# Antibody variants against a Streptomyces glyoxalase superfamily protein

Target sequence: MPGMLRIHGTRGRPGTPSRPAPPRPTPNGCGPIAAAGAPADDRFMISGAHVVLYTRDAEADRAFLKDVVGFEHVDAGGGWLIFKLPPAEIAVHPTTGEPQHEVYLMCDDLTHTLTTLEDRGAEISRAITDQGWGLLAAVRLPSGTELPLYEPRHPTAHGDSP

Starting antibody Fv: VH: QVQLQQSGPRLVRPSQTLSLTCAISGDSISSTSSYWSWIRQSPSRGLEWLGRTLYGFGWYNDYAVSVKSRITVNPDTSRNQFTLQLNSVTPEDTALYYCARAGSETLLTVNYFDYWGQGTLVTVSS VL: QSALTQPASVSGSPGQSITISCTGTSSDVGSSIYVSWYQQHPDKAPKVLLYENTKRPSGVSSRFSGSKSGNTASLTISGLQAEDQADYHCSSPSIRVPYVFGGGTKLTVL

Predicted starting complex, target first:
């Protein structure tokens, strides 16, 4: 039986304190109220990322993320599942082709992760290769598209890379 | 435009070290989007990938199993070039040697050799 | 013994289509194959024709196309011309090394 996997953004990782939401009106109409004794007052303008995978079979791919990968989720209504990701990072890489965006799932032990996913019914579409910056592989989503996974060899932005 | 220019001796005696250089123009040896390989070709074995160097938060190398105990591929960032050293050569190492760049559209797609050096026929004999 | 198997030779007449296969084993390349194809004329370095089984770099004629089925990739040359007479090589990553090459296929245009 697949269990619900808990994915904690900053648990066990060095990083900045949690960032509060942008200022909002107070009940008495004054400007924002800074909390006394709170961690650093942090007003970074971006509070997270919402990654969208466009697919020709969204229901099957959602079931894969839920049952095979095991991400925790909420239902935004009518089976529109929104999955909780571990902490994420963005990198910018040159290309000689069309500009594009990609999502690579990171893990601490790629061999173990692939064995687990395969035991749960995933198809391995690309075997592990060493790319220098990490070990890289891919699984095939039920829709037919590939989901890359890698074990980083590089420092990560959250400081908990292998 | 990327160009790869090879240099090095064309005759090497058995038990010595084969040493070739590949000079790069139009790209950087330390580019994170490019991988730098040595490939050789002989009638008996066809094309044979020997090894590579790449920069990915440090320098990394991969070598073919058949030569792993004898091969070194070294980058030289100051001269924008990379070298092949193959130790303890025998007549079986006689081949046409190429350097090549590999690139790809994305990190996931399998990279392919889009630029090749001119080739150096190296003969190993007494 | 190569991880990728190609026929040693193929032949065709001008205007015909020919197909060259490249087959890997699942123990060497996984459940699918992802190949690049290279054309090599005598005394020249190889030149890439296809990558990722089917994709064509800029400047390569649309007469060259690719397909795959399971662990077999195929290069098809349509409208065969005299200048297509060359050696053709496939390559792929393997489990052990980033690149392996097939044994090569000599194409003769009759």
């Amino acid at each position: 039986m697949p269990g619900m996997l808990r994915i904690h953004g900053t648990r066990g990782r060095p990083g900045t304190p949690s960032r509060p939401a942008p200022p909002r009106p107070t009940p008495n109409g004054c400007g924002p109220i800074a909390a006394a004794g709170a961690p650093a007052d942090d007003r970074f303008m971006i509070s997270g990322a919402h990654v969208v995978l466009y697919t020709r079979d969204a229901e099957a791919d959602r079931a894969f993320l839920k049952d095979v990968v095991g991400f925790e989720h909420v239902d935004a209504g009518g089976g529109w599942l929104i999955f909780k990701l571990p902490p994420a990072e963005i990198a910018v890489h040159p290309t000689t082709g069309e500009p594009q965006h990609e999502v690579y799932l990171m893990c601490d032990d790629l061999t173990h992760t692939l064995t687990t996913l395969e035991d749960r019914g995933a198809e391995i579409s690309r075997a592990i290769t060493d790319q220098g910056w990490g070990l890289l592989a891919a699984v095939r989503l039920p829709s037919g598209t590939e989901l890359p996974l890698y074990e980083p060899r590089h420092p990560t932005a959250h400081g908990d890379s292998p | 435009q990327v160009q790869l220019q090879q240099s090095g001796p064309r005759l090497v005696r058995p038990s010595q070290t084969l040493s070739l250089t590949c000079a790069i123009s139009g790209d950087s040896i330390s580019s994170t989007s490019s991988y730098w390989s040595w490939i050789r070709q002989s009638p008996s074995r066809g094309l044979e990938w020997l090894g590579r160097t790449l920069y990915g938060f440090g320098w990394y190398n991969d070598y073919a199993v058949s030569v792993k105990s004898r091969i070194t591929v070294n980058p030289d960032t100051s001269r924008n070039q990379f070298t092949l050293q193959l130790n303890s050569v025998t007549p079986e190492d006689t081949a046409l040697y190429y350097c090549a760049r590999a690139g790809s559209e994305t990190l996931l797609t399998v990279n392919y050799f889009d630029y090749w050096g001119q080739g150096t026929l190296v003969t190993v004999s007494s | 013994q190569s991880a990728l198997t190609q026929p040693a030779s193929v032949s065709g007449s001008p205007g015909q289509s020919i197909t060259i296969s490249c087959t890997g084993t699942s123990s060497d390349v996984g459940s699918s194959i992802y190949v690049s194809w290279y054309q090599q004329h005598p005394d020249k370095a190889p030149k890439v024709l296809l990558y990722e089984n089917t994709k064509r770099p800029s400047g390569v004629s649309s007469r060259f196309s690719g397909s795959k089925s399971g662990n077999t990739a195929s290069l098809t040359i349509s409208g065969l011309q005299a200048e297509d007479q060359a050696d053709y090589h496939c390559s792929s990553p393997s489990i052990r090394v980033p690149y392996v090459f097939g044994g090569g296929t000599k194409l003769t245009v009759l």

The target is a Streptomyces protein of the glyoxalase/bleomycin resistance protein/dioxygenase superfamily. All structures and binding outcomes here are computed, and none is measured. Numbering runs sequentially along each chain; antibody residues are marked heavy or light, and the rest belong to the target.

The site consists mostly of loops. In the starting model, heavy CDR-H3 lies against His93, Tyr104 and Trp133 and reaches the strand residues Leu136 and Pro148. Heavy CDR-H1 and CDR-H2 meet the loop around Gln131, while the light chain gathers around Arg126. Each trial alters the current lead, the best design so far, and is compared with it.

## Heavy Arg52Asn

Does heavy Arg52Asn impair binding to the target?

Yes, predicted binding is severely impaired, and the starting design stays. Heavy Arg52, in CDR-H2, makes a hydrogen bond to the backbone of Asp130. The variant has no reliable modelled pose, but asparagine is probably too short to keep that bond, and it also removes a positive charge where heavy Asp62 sits close to the equally negative Asp130.

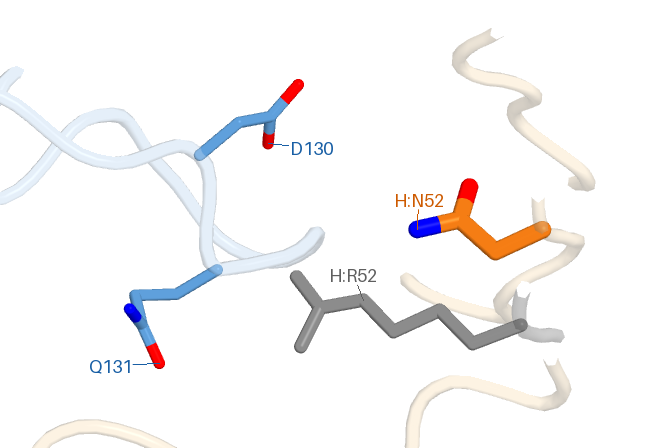
Heavy Arg52Asn beside Asp130 and Gln131, with the old side chain gray, the new one orange and target residues blue. Here and below, any dashes link polar atoms that lie close in one sampled model; the discussion ignores those that don't recur across predictions.

## Heavy Leu107Trp + light Ser32Arg + light Pro93His

Is binding enhanced by heavy Leu107Trp + light Ser32Arg + light Pro93His?

No, it is predicted to be greatly diminished, so none of them is kept. Heavy Leu107 in CDR-H3 nestles among His93, Tyr104 and Trp133. Light Ser32 in CDR-L1 only grazes Ser125 and Arg140, as light Pro93 in CDR-L3 does Thr129. Tryptophan may be too bulky for the space among those rings, but the variant cannot be placed with confidence and the three effects cannot be separated.

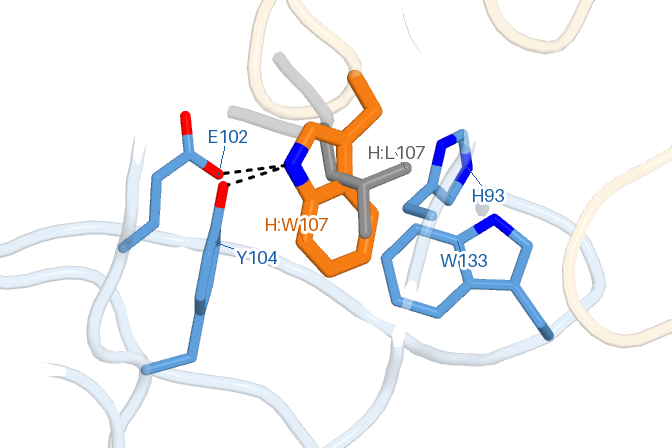
Heavy Leu107Trp with target His93, Glu102, Tyr104 and Trp133.

## Light Ile33Asn

Will the target be bound less tightly after light Ile33Asn?

Yes, far less tightly by prediction, and isoleucine stays. This CDR-L1 residue has no consistent contact with the target in the starting design, and the variant settles into no dependable pose. The contacts do not explain the loss.

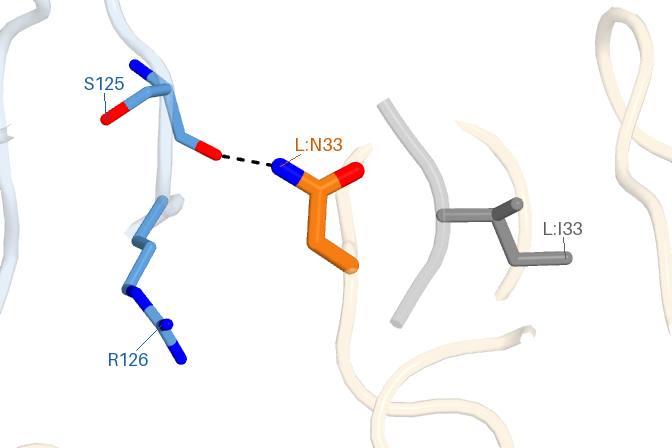
Light Ile33Asn with target Ser125 and Arg126.

## Heavy Leu107Asn

True or false: would heavy Leu107Asn boost affinity for the target?

False; predicted affinity falls sharply, and the replacement is dropped. Asparagine is close to leucine in size, but its amide is costly to bury without hydrogen-bond partners. No trustworthy bound structure emerges, and the likely reason is that His93, Tyr104 and Trp133 need a nonpolar partner against their rings.

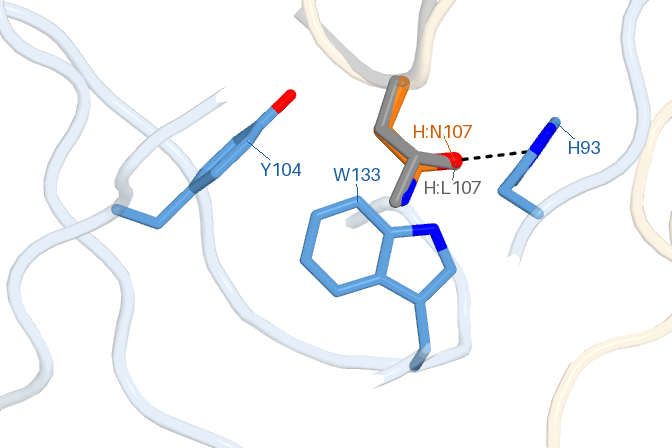
Heavy Leu107Asn with target His93, Tyr104 and Trp133.

## Heavy Tyr60Phe + heavy Thr106Val + light Glu52Lys

Suppose someone claims that heavy Tyr60Phe + heavy Thr106Val + light Glu52Lys beats the current lead. Agree or disagree?

Disagree; it is predicted to bind far worse, and the starting design remains the lead. Beforehand, heavy Tyr60 in CDR-H2 rests on Gly132 and Arg153, heavy Thr106 in CDR-H3 lies against Gln100 and Glu102, and light Glu52 in CDR-L2 forms a salt bridge with Arg126.

The replacements remove two hydroxyls and turn the partner of Arg126 positive. Charge repulsion is a plausible cause, though the new pose is uncertain and no single replacement can be blamed.

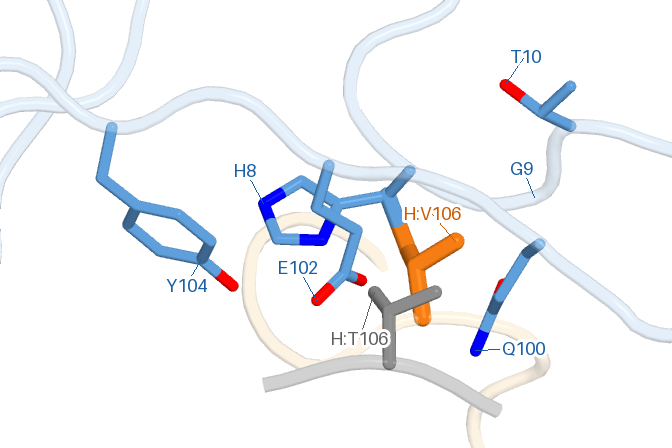
Heavy Thr106Val with target residues including Gln100, Glu102 and Tyr104.

## Heavy Gly56Ile

What is the verdict on heavy Gly56Ile: tighter, looser or the same?

Tighter, by prediction, and this variant becomes the current lead. Glycine at this CDR-H2 position only brushes Gly132 and Trp133, whereas isoleucine sets a hydrophobic side chain against Trp133. Heavy Phe57 and heavy Tyr60 now meet that tryptophan too, and light Pro93 settles on Thr129.

Hydrogen bonds are lost between the heavy Leu108 backbone and Arg126, and between light Tyr34 and Glu146. Better burial of Trp133 appears to outweigh them.

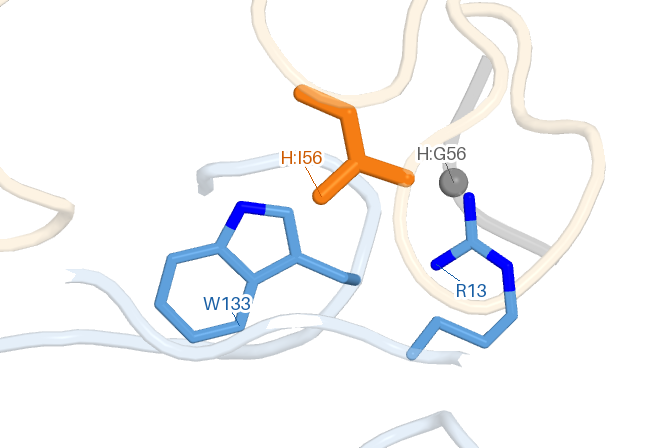
Heavy Gly56Ile with target Arg13 and Trp133.

## Heavy Thr106Ile

Does heavy Thr106Ile impair binding?

Yes, computed binding is much weaker, so the lead keeps its threonine, which lies against Glu102. With isoleucine, the antibody has no convincing placement. Both side chains branch close to the backbone, but isoleucine is larger and wholly nonpolar, which may suit an acidic neighbor poorly.

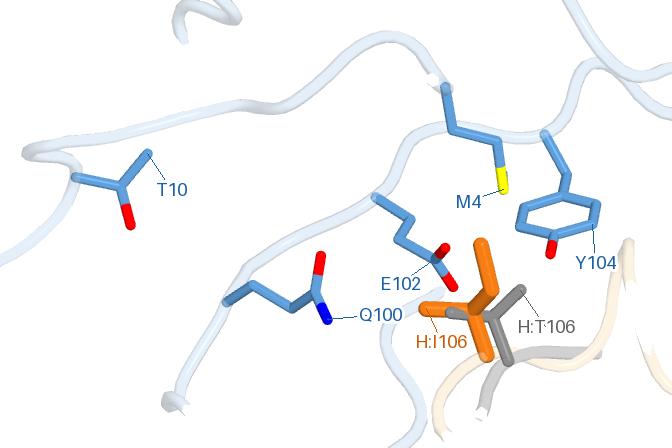
Heavy Thr106Ile with target residues including Gln100, Glu102 and Tyr104.

## Heavy Leu54Phe

Is binding enhanced in the heavy Leu54Phe variant?

No, predicted binding is diminished, and leucine stays. Heavy Leu54 in CDR-H2 makes only glancing contact with Gln131 and Trp133. Phenylalanine presses on Gly132, but heavy Tyr60 loses its packing against Gly132 and Trp133, and heavy Tyr35 loses its hydrogen bond to Gln131. The larger ring seems to gain its contact at its neighbors' expense.

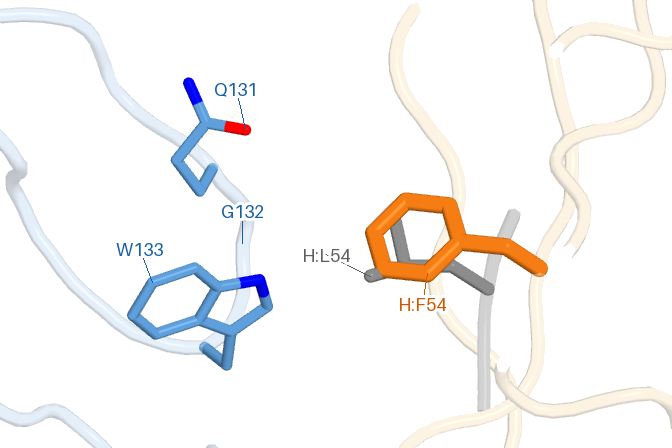
Heavy Leu54Phe with target Gln131, Gly132 and Trp133.

## Heavy Thr32Glu

Will the target be held less tightly after heavy Thr32Glu?

No, it is predicted to be held more tightly, and the replacement joins heavy Gly56Ile in the current lead. This CDR-H1 position keeps its backbone hydrogen bond to His93, and glutamate adds packing against Pro94. No salt bridge appears, so the benefit may come more from the side chain's reach than from its charge.

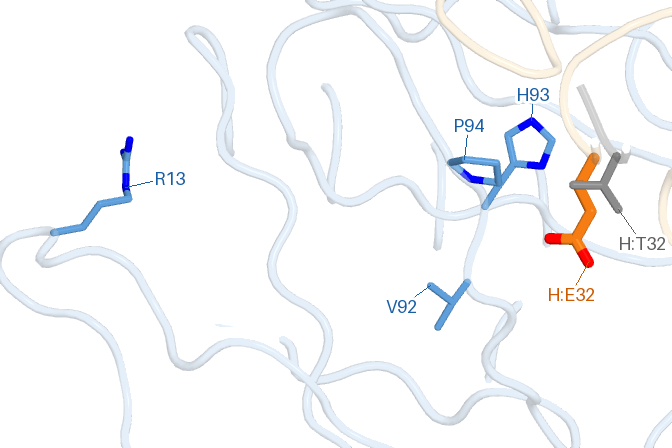
Heavy Thr32Glu with target Arg13, Val92, His93 and Pro94.

## Light Thr54Asn

Is it true or false that light Thr54Asn would raise affinity?

False; computed affinity stays about level, and the lead is unchanged. Neither threonine nor asparagine makes a lasting target contact from this CDR-L2 position, so exchanging these small polar residues probably matters little to the interface.

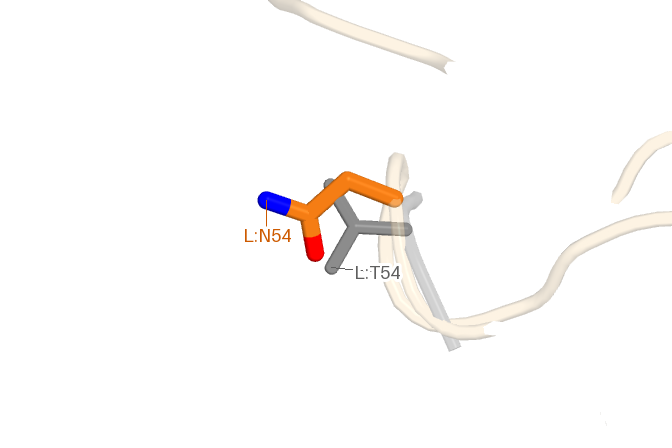
Light Thr54Asn, with no target residue close enough to be drawn.

## Heavy Glu105Thr

Would you agree or disagree that heavy Glu105Thr makes a better binder than the current lead?

Disagree; it is expected to bind worse and is not kept. Heavy Glu105 in CDR-H3 only skims Thr95. With threonine, the position forms a backbone hydrogen bond to Thr95, and heavy Leu108 regains its backbone bond to Arg126.

However, heavy Leu108 comes away from Glu146, and light Tyr34 loses its hydrogen bond to the Ser125 backbone. The shorter, branched residue may reshape the loop at a cost greater than the local gain.

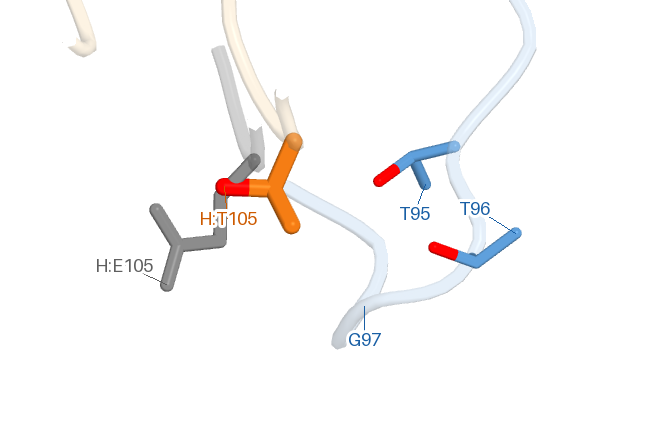
Heavy Glu105Thr with target Thr95, Thr96 and Gly97.

## Heavy Gly103Phe + heavy Thr106Arg + light Pro93Asn

Is binding tighter, looser or the same with heavy Gly103Phe + heavy Thr106Arg + light Pro93Asn?

Tighter in the prediction, and all three pass into the current lead. Heavy position 103 in CDR-H3 has no stable target contact as either glycine or phenylalanine. Heavy Arg106 lies against Glu102 as threonine did, while light Asn93 only grazes Thr129, where proline was packed.

The pose shifts. Heavy Glu105 now rests on Thr95 and hydrogen-bonds to it and to the Thr96 backbone, while heavy Arg52 loses a bond to the Gln131 backbone. A flexible, positive arginine could suit the surroundings of Glu102, but no salt bridge is seen, and the credit belongs to the set as a whole.

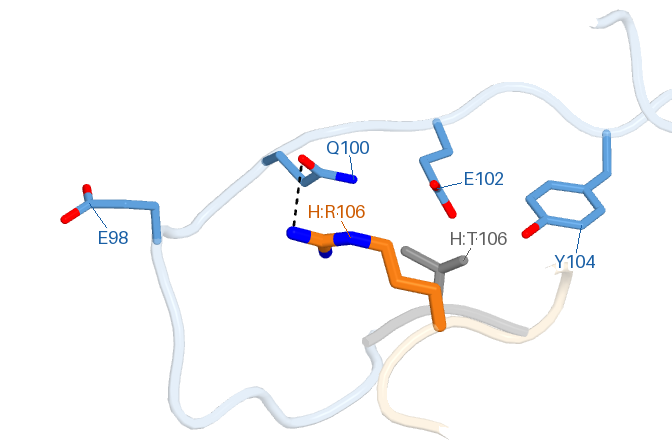
Heavy Thr106Arg with target Glu98, Gln100, Glu102 and Tyr104.

## Light Ile33Asn

Does light Ile33Asn impair binding when made in the current lead?

No; predicted binding is left essentially intact, and the lead stays as it is. Light Ile33 now sits against Ala127, which asparagine scarcely reaches. Next door, light Ser32 loses packing on Ser125 but gains a hydrogen bond to the Ile124 backbone, which may compensate. The same replacement is very costly in the starting design, so its effect seems to depend on the rest of the antibody.

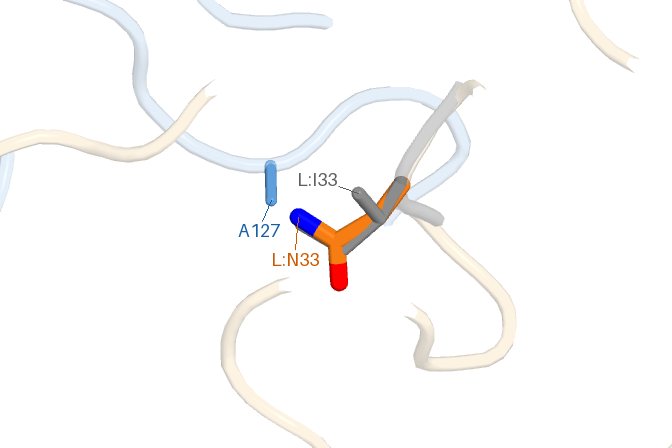
Light Ile33Asn with target Ala127.

## Heavy Tyr35Thr + heavy Ile56Gln + light Glu52Val

Is binding enhanced by heavy Tyr35Thr + heavy Ile56Gln + light Glu52Val?

No, modelled binding is greatly diminished, and the set is dropped. In the lead, heavy Tyr35 in CDR-H1 hydrogen-bonds to Gln131 and Trp133, heavy Ile56 leans on Trp133, and light Glu52 pairs with Arg126. Threonine lacks tyrosine's reach, glutamine is polar and valine cannot form a salt bridge. The variant yields no credible pose, and any of the three could contribute.

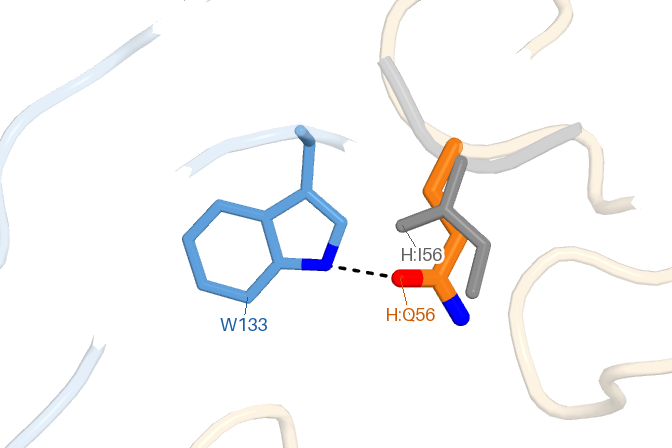
Heavy Ile56Gln with target Trp133.

## Heavy Thr32Glu + heavy Gly56Ile + heavy Gly103Phe + heavy Thr106Arg + light Pro93Asn

The design carrying these replacements is the best overall. It is predicted to bind far better than the start, and its interface is modelled with confidence.

Final antibody Fv: VH: QVQLQQSGPRLVRPSQTLSLTCAISGDSISSESSYWSWIRQSPSRGLEWLGRTLYIFGWYNDYAVSVKSRITVNPDTSRNQFTLQLNSVTPEDTALYYCARAFSERLLTVNYFDYWGQGTLVTVSS VL: QSALTQPASVSGSPGQSITISCTGTSSDVGSSIYVSWYQQHPDKAPKVLLYENTKRPSGVSSRFSGSKSGNTASLTISGLQAEDQADYHCSSNSIRVPYVFGGGTKLTVL

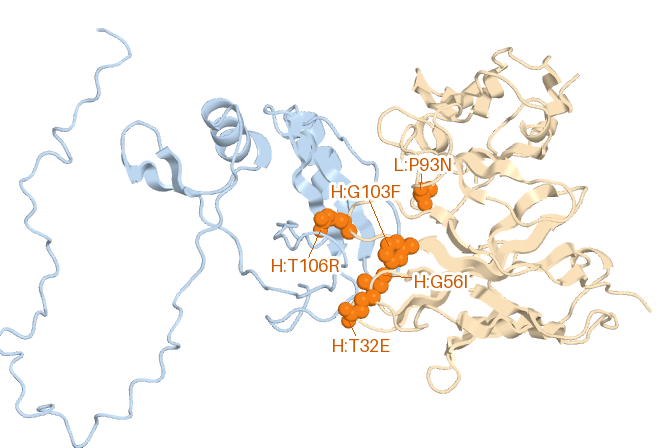
The whole final complex, with the target pale blue, the antibody pale orange and side chains that differ from the start as orange spheres.

What does this target want from a binder?

The predictions favor a hydrophobic center. Heavy Leu107 fits among His93, Tyr104 and Trp133, heavy Leu108 lies on Tyr104, Arg126, Leu136 and Pro148, and heavy Ile56, heavy Phe57 and heavy Tyr60 surround Trp133 with aliphatic and aromatic surface.

Around it, they favor polar side chains with reach: heavy Arg52 to the Asp130 backbone, heavy Glu32 against Pro94, and heavy Glu105 to Thr95 and Thr96. Heavy Tyr35 at Gln131, heavy Arg106 at Glu102 and light Glu52 at Arg126 fit the same pattern, although these are tested only in combinations.

They disfavor a small polar residue at heavy 107, shorter side chains at heavy 52 and 105, isoleucine at heavy 106 and phenylalanine at heavy 54. Tryptophan at heavy 107 and loss of the acid at light 52 are also suspect, with less certainty. Light 33 is safest left as isoleucine, since asparagine there is tolerated in one background and predicted to be very damaging in another.